The binder, a nanobody (single-domain antibody), sits against a strand-rich face of the target, the YdhG-like domain-containing protein from Actinotalea. The middle of the covered surface is made of strands and a loop, with Tyr49, Val73, Gln75, Ser93, Thr96 and Arg98 all in reach. At one edge lie Ala8, Arg10 and Arg46; at another, His55, Asp57 and Pro59 sit near the helix residues Arg124 and Arg128. The surface is thus mixed: greasy and aromatic patches set among many positive charges.

All binding effects described here are predicted by computation; none has been measured in a laboratory. Residues are numbered sequentially along each chain, not by an antibody numbering scheme.

Target sequence: MATRKPPAHRPEEVDAYLAALPVGQRDALDALRRQIRDVAPAATERVAYGVPSFHHDGPLVSYGAFRNHVSLVSQSPALIRRLADRLTGLDVSGSTIRFAPESPLPPEVVELVVRERLAENAARREARETGRTRGTAD

Starting binder sequence: QVQLVESGGGLVQSGDSLRLSCTASGRTFSTFGMGWYRQAPGKRRELVADISTDGDTYYADSVKGRFTISRDNTKDTVYLQMNSLKPEDTAVYYCNALDSSDGEFYWGKGTQVTVSS

Here is the predicted structure of the unmutated complex.
């Protein structure tokens, strides 16, 4: 099958990032990576912004190990605010859901965030296709 | 909260150069990975370039050799130098950032670049 637009798909960069982590963080993020891939199998991945990142119709999600935690980065603060009732009890800040490696996110939360990001990216693409702009004459 | 403000867009002719700037306010820029994306009407938002906190760069194939991303942490600014512009570079250009210290992610509002033939 010929690919007409080569994607920026560099899973070996993500493999190297994960391999460099302490085993607890590595196992937690490897599981998260698989969960995201299951929901968005067409998404491409590489290291962007210094962390593993998925792309589908634009940036999708990032995830990584940070000083005292691991995170799923939704890349959409508006999404996190909209889903607040579904994220009760989780450690959220801005676009990010933080968790301890030994306390993985519920799979249904990961699925919800990724599906909603896919929908946001699709809606943004559709709005541009209709010629709609945010700029207005004042 | 962090705000990202793009500037430097405009209307130019094919073959011209432009330099986009994106300035962060509100927090220390040095922990930010920065990126430039663009979106033309009817097209997906696509990566143009990104730059890590350590200065490592990545470019989309369509812009390699023509565009250069750079950063100046003393001015809290990332730049996109765009040379040899083509009509297909016409798009709204967005900067974005991920704060590597806490995982927070930000988008700018975008700046229009239009390249006439």
């Amino acid at each position: 099958m010929a690919t007409r637009k080569p994607p920026a798909h560099r899973p070996e960069e993500v493999d190297a990032y994960l391999a460099a982590l302490p085993v607890g963080q590595r196992d937690a993020l490897d599981a998260l990576r698989r969960q995201i891939r299951d929901v968005a199998p067409a998404a491409t991945e590489r290291v962007a912004y210094g962390v593993p990142s998925f792309h589908h119709d634009g940036p999708l999600v990032s995830y990584g190990a940070f000083r005292n935690h691991v995170s799923l980065v939704s890349q959409s603060p508006a999404l996190i605010r909209r889903l607040a009732d579904r994220l009760t009890g989780l450690d959220v800040s801005g676009s990010t859901i933080r968790f301890a490696p030994e306390s993985p996110l519920p799979p249904e939360v990961v699925e919800l965030v990724v599906r909603e990001r896919l929908a946001e990216n699709a809606a943004r693409r559709e709005a541009r296709e209709t010629g709609r702009t945010r700029g207005t004459a004042d | 909260q962090v705000q990202l403000v793009e500037s430097g867009g405009g209307l130019v002719q094919s073959g011209d150069s432009l330099r986009l700037s994106c300035t962060a306010s509100g927090r220390t820029f040095s922990t930010f990975g920065m990126g430039w994306y663009r979106q033309a009407p009817g097209k997906r938002r696509e990566l143009v370039a990104d730059i890590s906190t350590d200065g490592d760069t990545y470019y989309a194939d369509s812009v390699k050799g023509r565009f250069t991303i750079s950063r100046d942490n003393t001015k809290d600014t990332v730049y996109l130098q765009m040379n040899s512009l083509k009509p297909e570079d016409t798009a709204v250009y967005y900067c974005n950032a991920l704060d590597s210290s806490d995982g927070e992610f930000y988008w700018g509002k975008g700046t229009q670049v239009t390249v006439s033939s």

In the starting design, CDR3 covers the centre. Its Asn96 hydrogen-bonds to the target's Tyr49, Phe105 rests on Tyr49, Val73 and Gln75, and Glu104 forms a salt bridge with Arg98. In CDR2, Asp50 forms a salt bridge with Arg46. Framework residues Tyr37, Arg44, Arg45 and Trp107 reach the outer edge. This design is the first incumbent.

## Mutant 1: Y58R

Mutation Y58R, in CDR2, is predicted to bind much more weakly than the incumbent, which stays in place. The original Tyr58 lies against the target's Ala8, Arg10 and Arg46. With Arg58, the model finds no placement it can trust, so the new contacts are unknown. A likely reason is charge: the mutation puts a positive side chain where the target already presents two arginines.

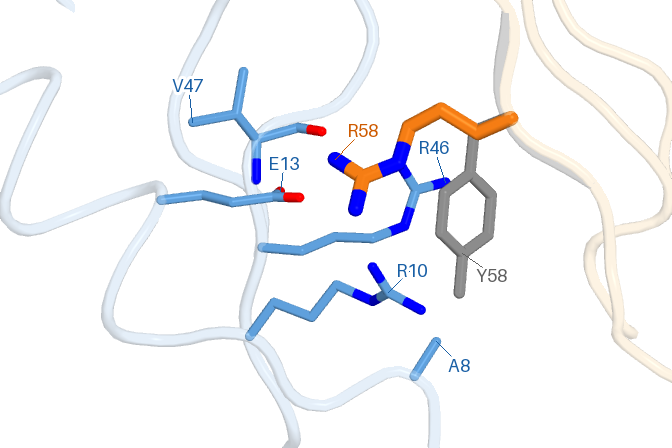
Close-up of Y58R laid onto the earlier design's pose, with the old side chain in gray, the new one in orange and the target's Ala8, Arg10, Glu13, Arg46 and Val47 in blue. Here and below, any dashes link polar atoms that lie close in one sampled model; only those that persist from model to model count as bonds in the text.

## Mutant 2: T53V

Mutation T53V, also in CDR2, is predicted to stabilize the complex, and the mutant becomes the incumbent. Neither Thr53 nor Val53 keeps a steady contact with the target. The change swaps a polar side chain for a greasy one of similar size, but the interface contacts do not explain the gain.

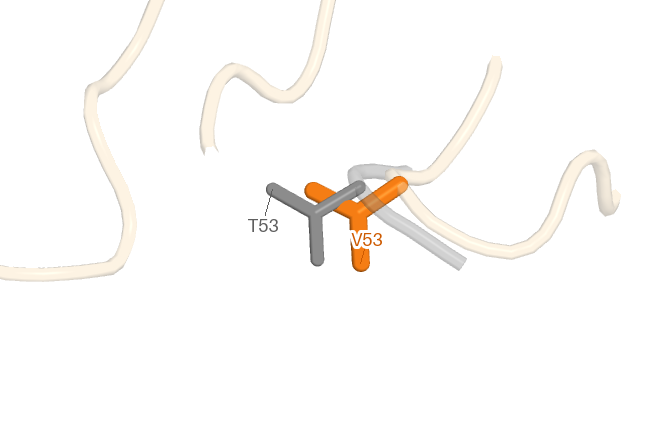
Close-up of T53V, where no target residue is close enough to be drawn.

## Mutant 3: L98F and D99L

Mutations L98F and D99L, neighbours in CDR3, together are predicted to diminish binding by a large margin, so the incumbent is kept. Leu98 nestles against the target's Tyr49 and Phe66, while Asp99 only grazes Phe66. Neither replacement has a dependable modelled position. Phe is bulkier than Leu and may not fit the same space, though this pair cannot show which mutation does the harm.

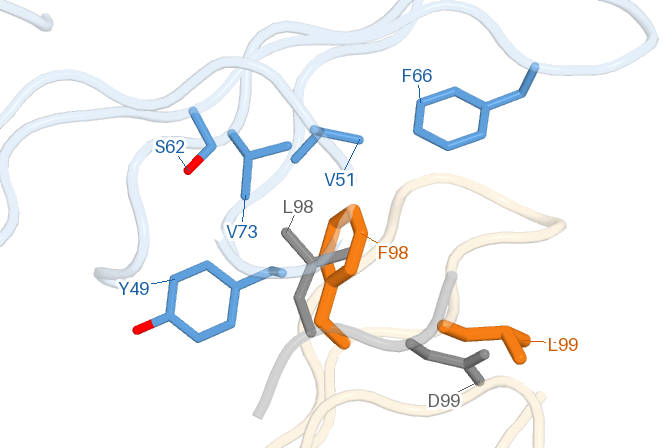
Close-up of L98F and D99L with the target's Tyr49, Val51, Ser62, Phe66 and Val73.

## Mutant 4: S100L and F105H

With mutations S100L and F105H, both in CDR3, predicted affinity falls sharply, and the incumbent remains. Ser100 makes only slight contact with Phe66 of the target. Phe105 does more, covering Tyr49, Val73 and Gln75. The mutant's pose is too uncertain to read. His is more polar than Phe and probably suits this partly greasy patch less well, but the contribution of S100L is not separated.

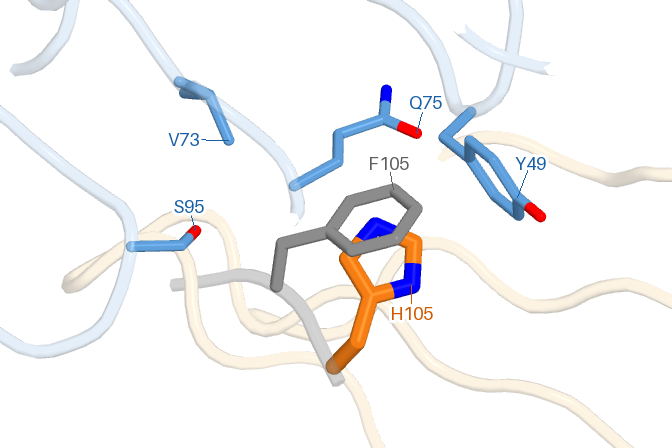
Close-up of F105H with the target's Tyr49, Val73, Gln75 and Ser95.

## Mutant 5: Y58F and S100R

Mutations Y58F in CDR2 and S100R in CDR3 together are predicted to boost binding, and this mutant is the new incumbent. Tyr58 uses its side chain to hydrogen-bond to the backbone of the target's Pro7; Phe58 gives that up but still lies on Arg10 and Arg46. Arg100 now reaches Gly50 and Val51, where Ser100 only brushed Phe66. Nearby, the binder's Tyr37 trades its hydrogen bond to Tyr49 for packing on His55. The longer reach of Arg100 may help, but the two mutations are not tested apart.

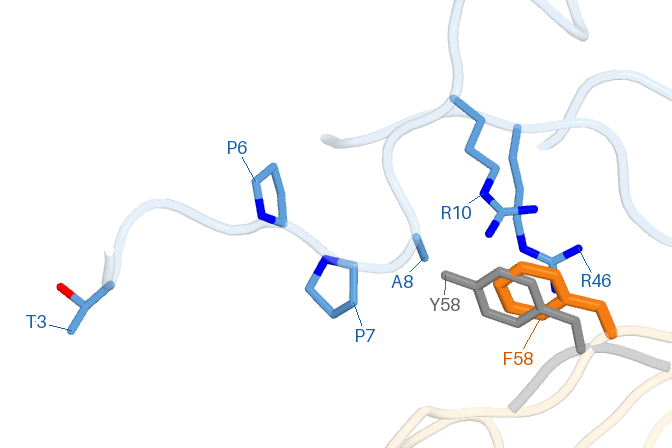
Close-up of Y58F with the target's Thr3, Pro6, Pro7, Ala8, Arg10 and Arg46.

## Mutant 6: D102W and G103I

Mutations D102W and G103I, side by side in CDR3, are predicted to destabilize the complex severely, so the incumbent holds. Asp102 lies at the margin of the target's Phe66, His69 and Arg98, and Gly103 hydrogen-bonds to Thr96 through its backbone. No trustworthy pose emerges for the new pair. One plausible factor is the loss of Asp102's negative charge near Arg98; another is the added bulk, and the data do not divide them.

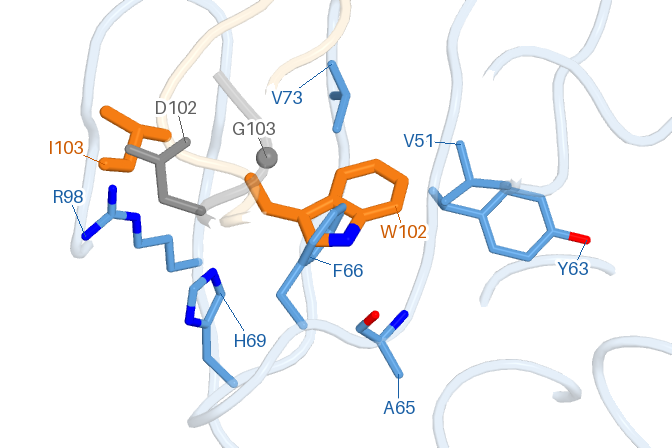
Close-up of D102W and G103I laid onto the earlier design's pose, with the target's Val51, Tyr63, Ala65, Phe66, His69, Val73 and Arg98.

## Mutant 7: G103Y

Mutation G103Y, in CDR3, is predicted to bind far more weakly than the incumbent, which stays. Yet the modelled contacts grow: Tyr103 spreads over the target's Val51, Gly64, Ala65, Phe66, Ser71 and Val73, its side chain hydrogen-bonds to the backbone of Ala65, and its backbone keeps the bond to Thr96. In exchange, Leu98 leaves Phe66 for Val73, and Arg100 loses Gly50. The large side chain may crowd its neighbours. More contact is evidently not the same as better predicted binding.

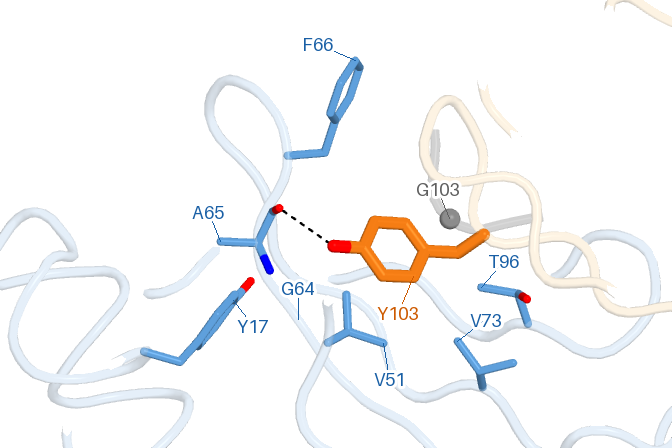
Close-up of G103Y with the target's Tyr17, Val51, Gly64, Ala65, Phe66, Val73 and Thr96.

## Mutant 8: N96R

Mutation N96R, at the start of CDR3, causes a large drop in predicted affinity, and the incumbent is unchanged. Asn96 both hydrogen-bonds to and packs against the target's Tyr49. The model gives Arg96 no secure position, so the fate of those contacts is unclear. Arg is much longer than Asn and carries a charge, and it probably cannot take over the compact, neutral role of the original residue.

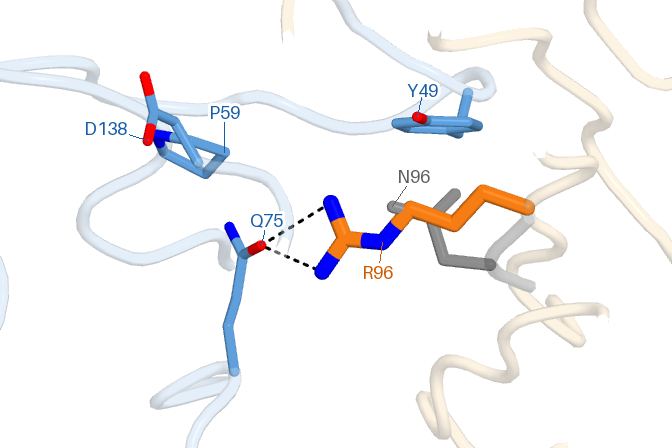
Close-up of N96R with the target's Tyr49, Pro59, Gln75 and Asp138.

## Mutant 9: S101N and G103T

Mutations S101N and G103T, both in CDR3, are together predicted to weaken binding greatly; the incumbent is retained. Ser101 has only a glancing contact with the target's Arg67, and Asn101 has no steady one. Thr103 gains packing on Phe66 and Val73 and keeps the backbone hydrogen bond to Thr96. Around it, however, Leu98 loses Phe66, Glu104 shifts its packing from Ser93 to Gly94, and Trp107 loses its side-chain hydrogen bond to the backbone of Gln75. These losses may outweigh the gains, but neither mutation can be singled out.

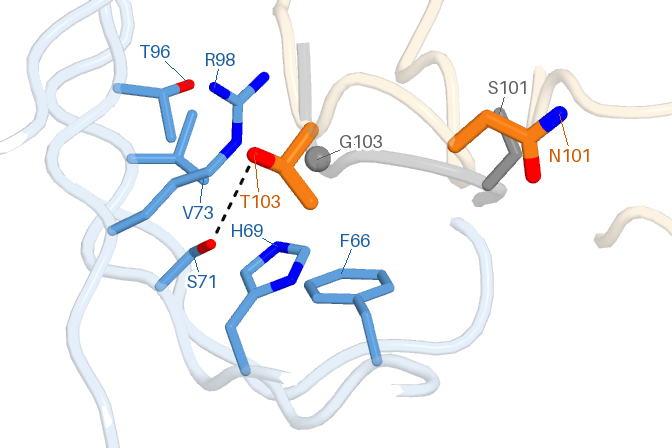
Close-up of S101N and G103T with the target's Phe66, His69, Ser71, Val73, Thr96 and Arg98.

## Mutant 10: L98Y

Mutation L98Y, in CDR3, is predicted to destabilize the complex strongly, leaving the incumbent as it was. Leu98 rests on the target's Tyr49 and Phe66, and the model cannot place Tyr98 with confidence. Here position 98 changes alone, so the predicted loss belongs to this mutation. The simplest inference is size: an aromatic ring is bulkier than the Leu side chain it replaces.

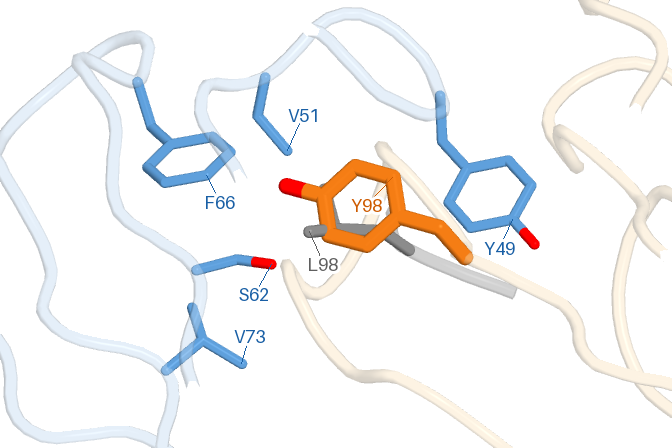
Close-up of L98Y with the target's Tyr49, Val51, Ser62, Phe66 and Val73.

## Mutant 11: D50E

Mutation D50E, in CDR2, is predicted to diminish binding greatly, and the incumbent stays. The contacts barely hint at this: Glu50 keeps the salt bridge to the target's Arg46 and adds packing on Ala48. Charge is preserved, so the longer side chain is the obvious difference and may be what is poorly tolerated. The listed contacts alone do not account for so large a loss.

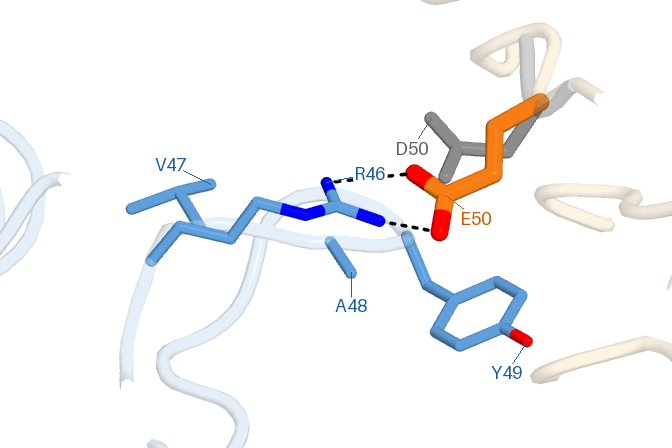
Close-up of D50E with the target's Arg46, Val47, Ala48 and Tyr49.

## Mutant 12: D50Q and F105T

Mutations D50Q in CDR2 and F105T in CDR3 together are predicted to bind much more weakly, so the incumbent is not replaced. Asp50 pairs with the target's Arg46, and Phe105 covers Tyr49 and Gln75. The new side chains have no reliable modelled pose. Gln is neutral and cannot form a salt bridge, while Thr lacks an aromatic ring; either loss could matter, and the pair does not tell them apart.

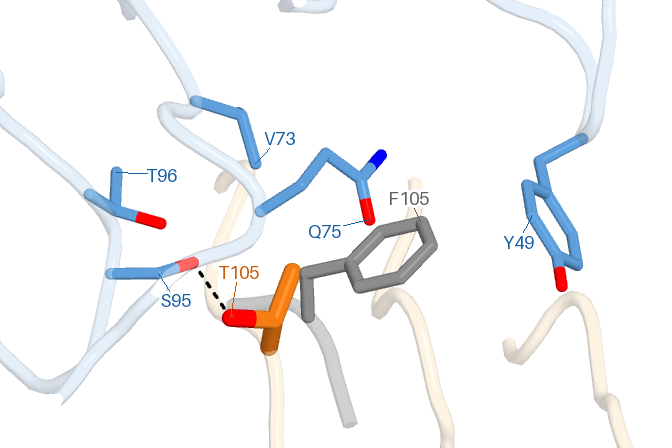
Close-up of F105T with the target's Tyr49, Val73, Gln75, Ser95 and Thr96.

## Mutant 13: F58W

With mutation F58W, in CDR2, predicted affinity falls by a wide margin, and the incumbent stands. Phe58 touches the target's Arg10 and Arg46; Trp58 keeps only Arg46. The whole pose shifts as well: Leu98 gains Val51, but Tyr37 loses His55 and Trp107 loses its hydrogen bond to the backbone of Gln75. Trp is aromatic like Phe but larger, so excess size is a reasonable suspect.

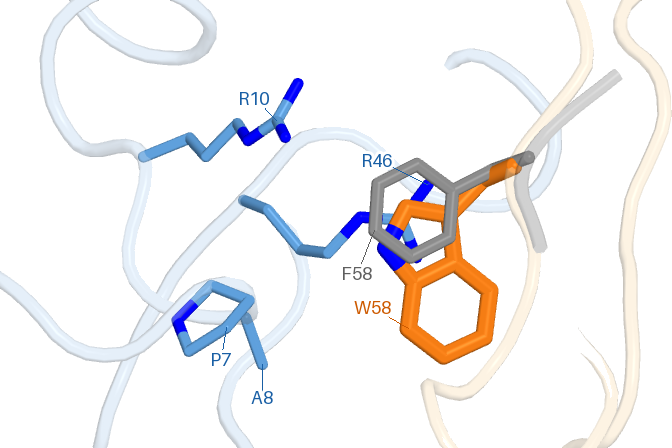
Close-up of F58W with the target's Pro7, Ala8, Arg10 and Arg46.

## Mutant 14: D99I and E104N

Mutations D99I and E104N, both in CDR3, are predicted to destabilize the complex heavily, and the incumbent is kept. Asp99 merely skims the target's Phe66. Glu104 is more engaged, with a hydrogen bond to Ser93 and a salt bridge to Arg98. The mutant's pose is unresolved. Asn is neutral and cannot keep that salt bridge, which probably contributes, though D99I may also play a part.

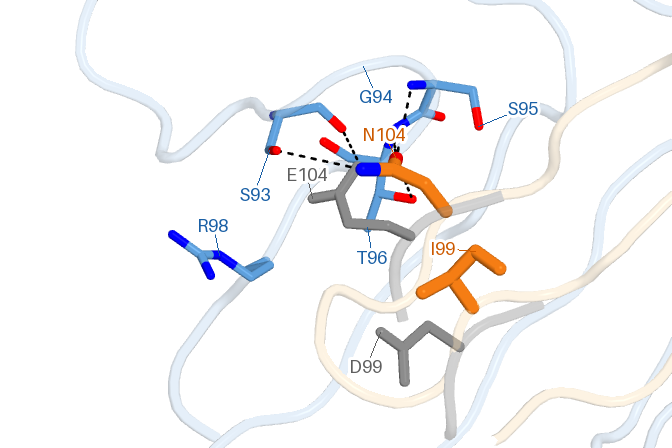
Close-up of D99I and E104N with the target's Ser93, Gly94, Ser95, Thr96 and Arg98.

## Mutant 15: G33N and L98F

Mutations G33N in CDR1 and L98F in CDR3 together bring a steep fall in predicted affinity; the incumbent remains. Gly33 lies at the fringe of the target's Tyr49, which Leu98 also packs against, along with Phe66. Neither new residue is placed with confidence. Both mutations add bulk near Tyr49, a possible cause, but their effects are not separated.

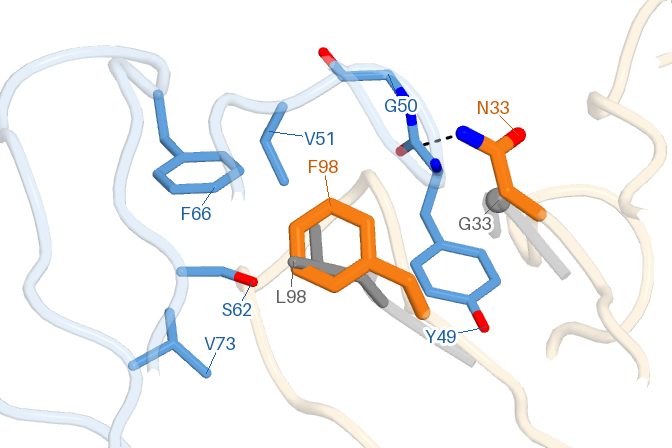
Close-up of G33N and L98F with the target's Tyr49, Gly50, Val51, Ser62, Phe66 and Val73.

## Mutant 16: M34L and G103D

Mutations M34L in CDR1 and G103D in CDR3 together are predicted to bind more tightly, and this mutant becomes the incumbent. Residue 34 has the same faint contact with the target's Tyr49 before and after. Asp103 changes much more: it forms a salt bridge with Arg98, hydrogen-bonds to His69 and Ser71, packs on Phe66, and keeps the backbone bond to Thr96. Leu98 also gains Val51. A negative charge beside Arg98 is the likeliest source of the gain, though M34L is never tested alone.

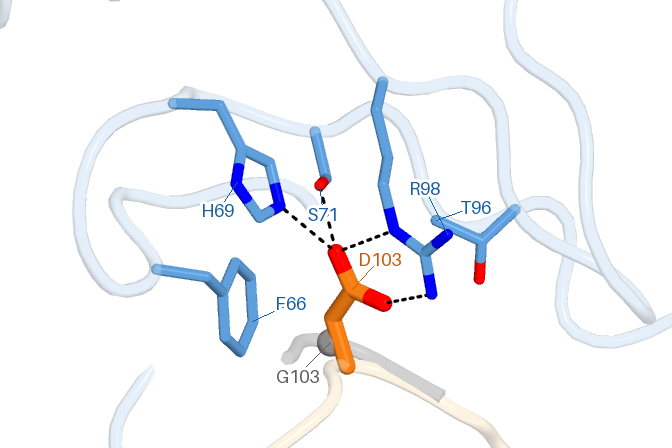
Close-up of G103D with the target's Phe66, His69, Ser71, Thr96 and Arg98.

## Mutant 17: L98F and F105H

Mutations L98F and F105H, both in CDR3, are predicted to diminish binding severely, and the incumbent stays. Leu98 now packs on the target's Tyr49 and Val51, and Phe105 on Tyr49, Val73 and Gln75. No firm pose is found for the replacements. A bulkier residue at 98 and a more polar one at 105 both seem poorly matched to these surfaces, but the shares of blame remain open.

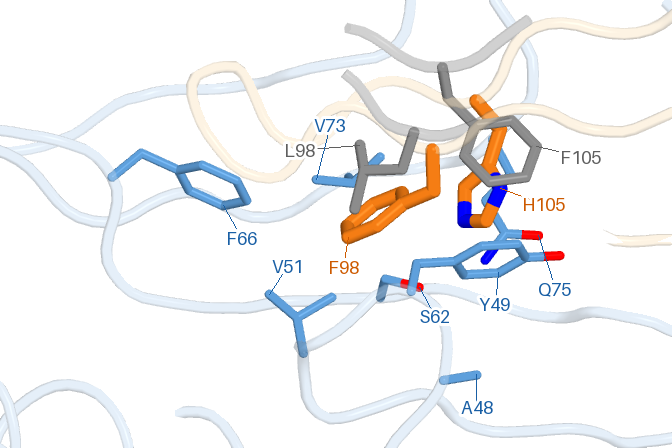
Close-up of L98F and F105H laid onto the earlier design's pose, with the target's Ala48, Tyr49, Val51, Ser62, Phe66, Val73 and Gln75.

## The overall best

The best design is mutant 16, which carries M34L, T53V, Y58F, S100R and G103D. It is predicted to bind far more tightly than the starting design, and its modelled interface is confident.

Final binder sequence: QVQLVESGGGLVQSGDSLRLSCTASGRTFSTFGLGWYRQAPGKRRELVADISVDGDTFYADSVKGRFTISRDNTKDTVYLQMNSLKPEDTAVYYCNALDRSDDEFYWGKGTQVTVSS

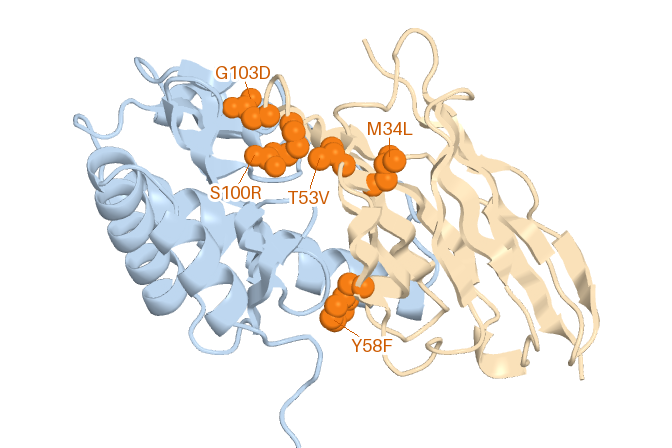
The whole final complex, with the target in pale blue, the binder in pale orange and the side chains that differ from the start as orange spheres.

## What this target wants from a binder

The predictions favor a CDR3 that meets the target's Arg98 with negative charge. Glu104 pairs with it throughout, and Asp103 joins in the best design. At 103, Tyr fails alone, and Ile and Thr fail in company, so filling space there is not enough; the benefit of Asp comes with M34L and keeps that doubt.

Around Tyr49, the predictions favor Leu at 98, where Tyr fails alone and Phe fails in every pairing tried. They also favor a compact, neutral Asn at 96 and an aromatic Phe at 105, although the replacements at 105 are never tested alone. Arg at 100 reaches Gly50 and Val51 in a successful pair, whereas Leu there appears only in a failed one.

Near Arg10 and Arg46, position 58 favors a mid-sized aromatic: Tyr and Phe both serve, while Arg and the larger Trp do not. Position 50 favors Asp, whose short acidic side chain pairs with Arg46; even Glu, with the same charge, is predicted to be much worse.

The things to avoid are added positive charge beside the target's arginines, oversized side chains at 58 and 98, and the assumption that more contacts mean stronger binding. The effects of changes at 33, 99, 101 and 102 remain unresolved, since each is tried only alongside another mutation.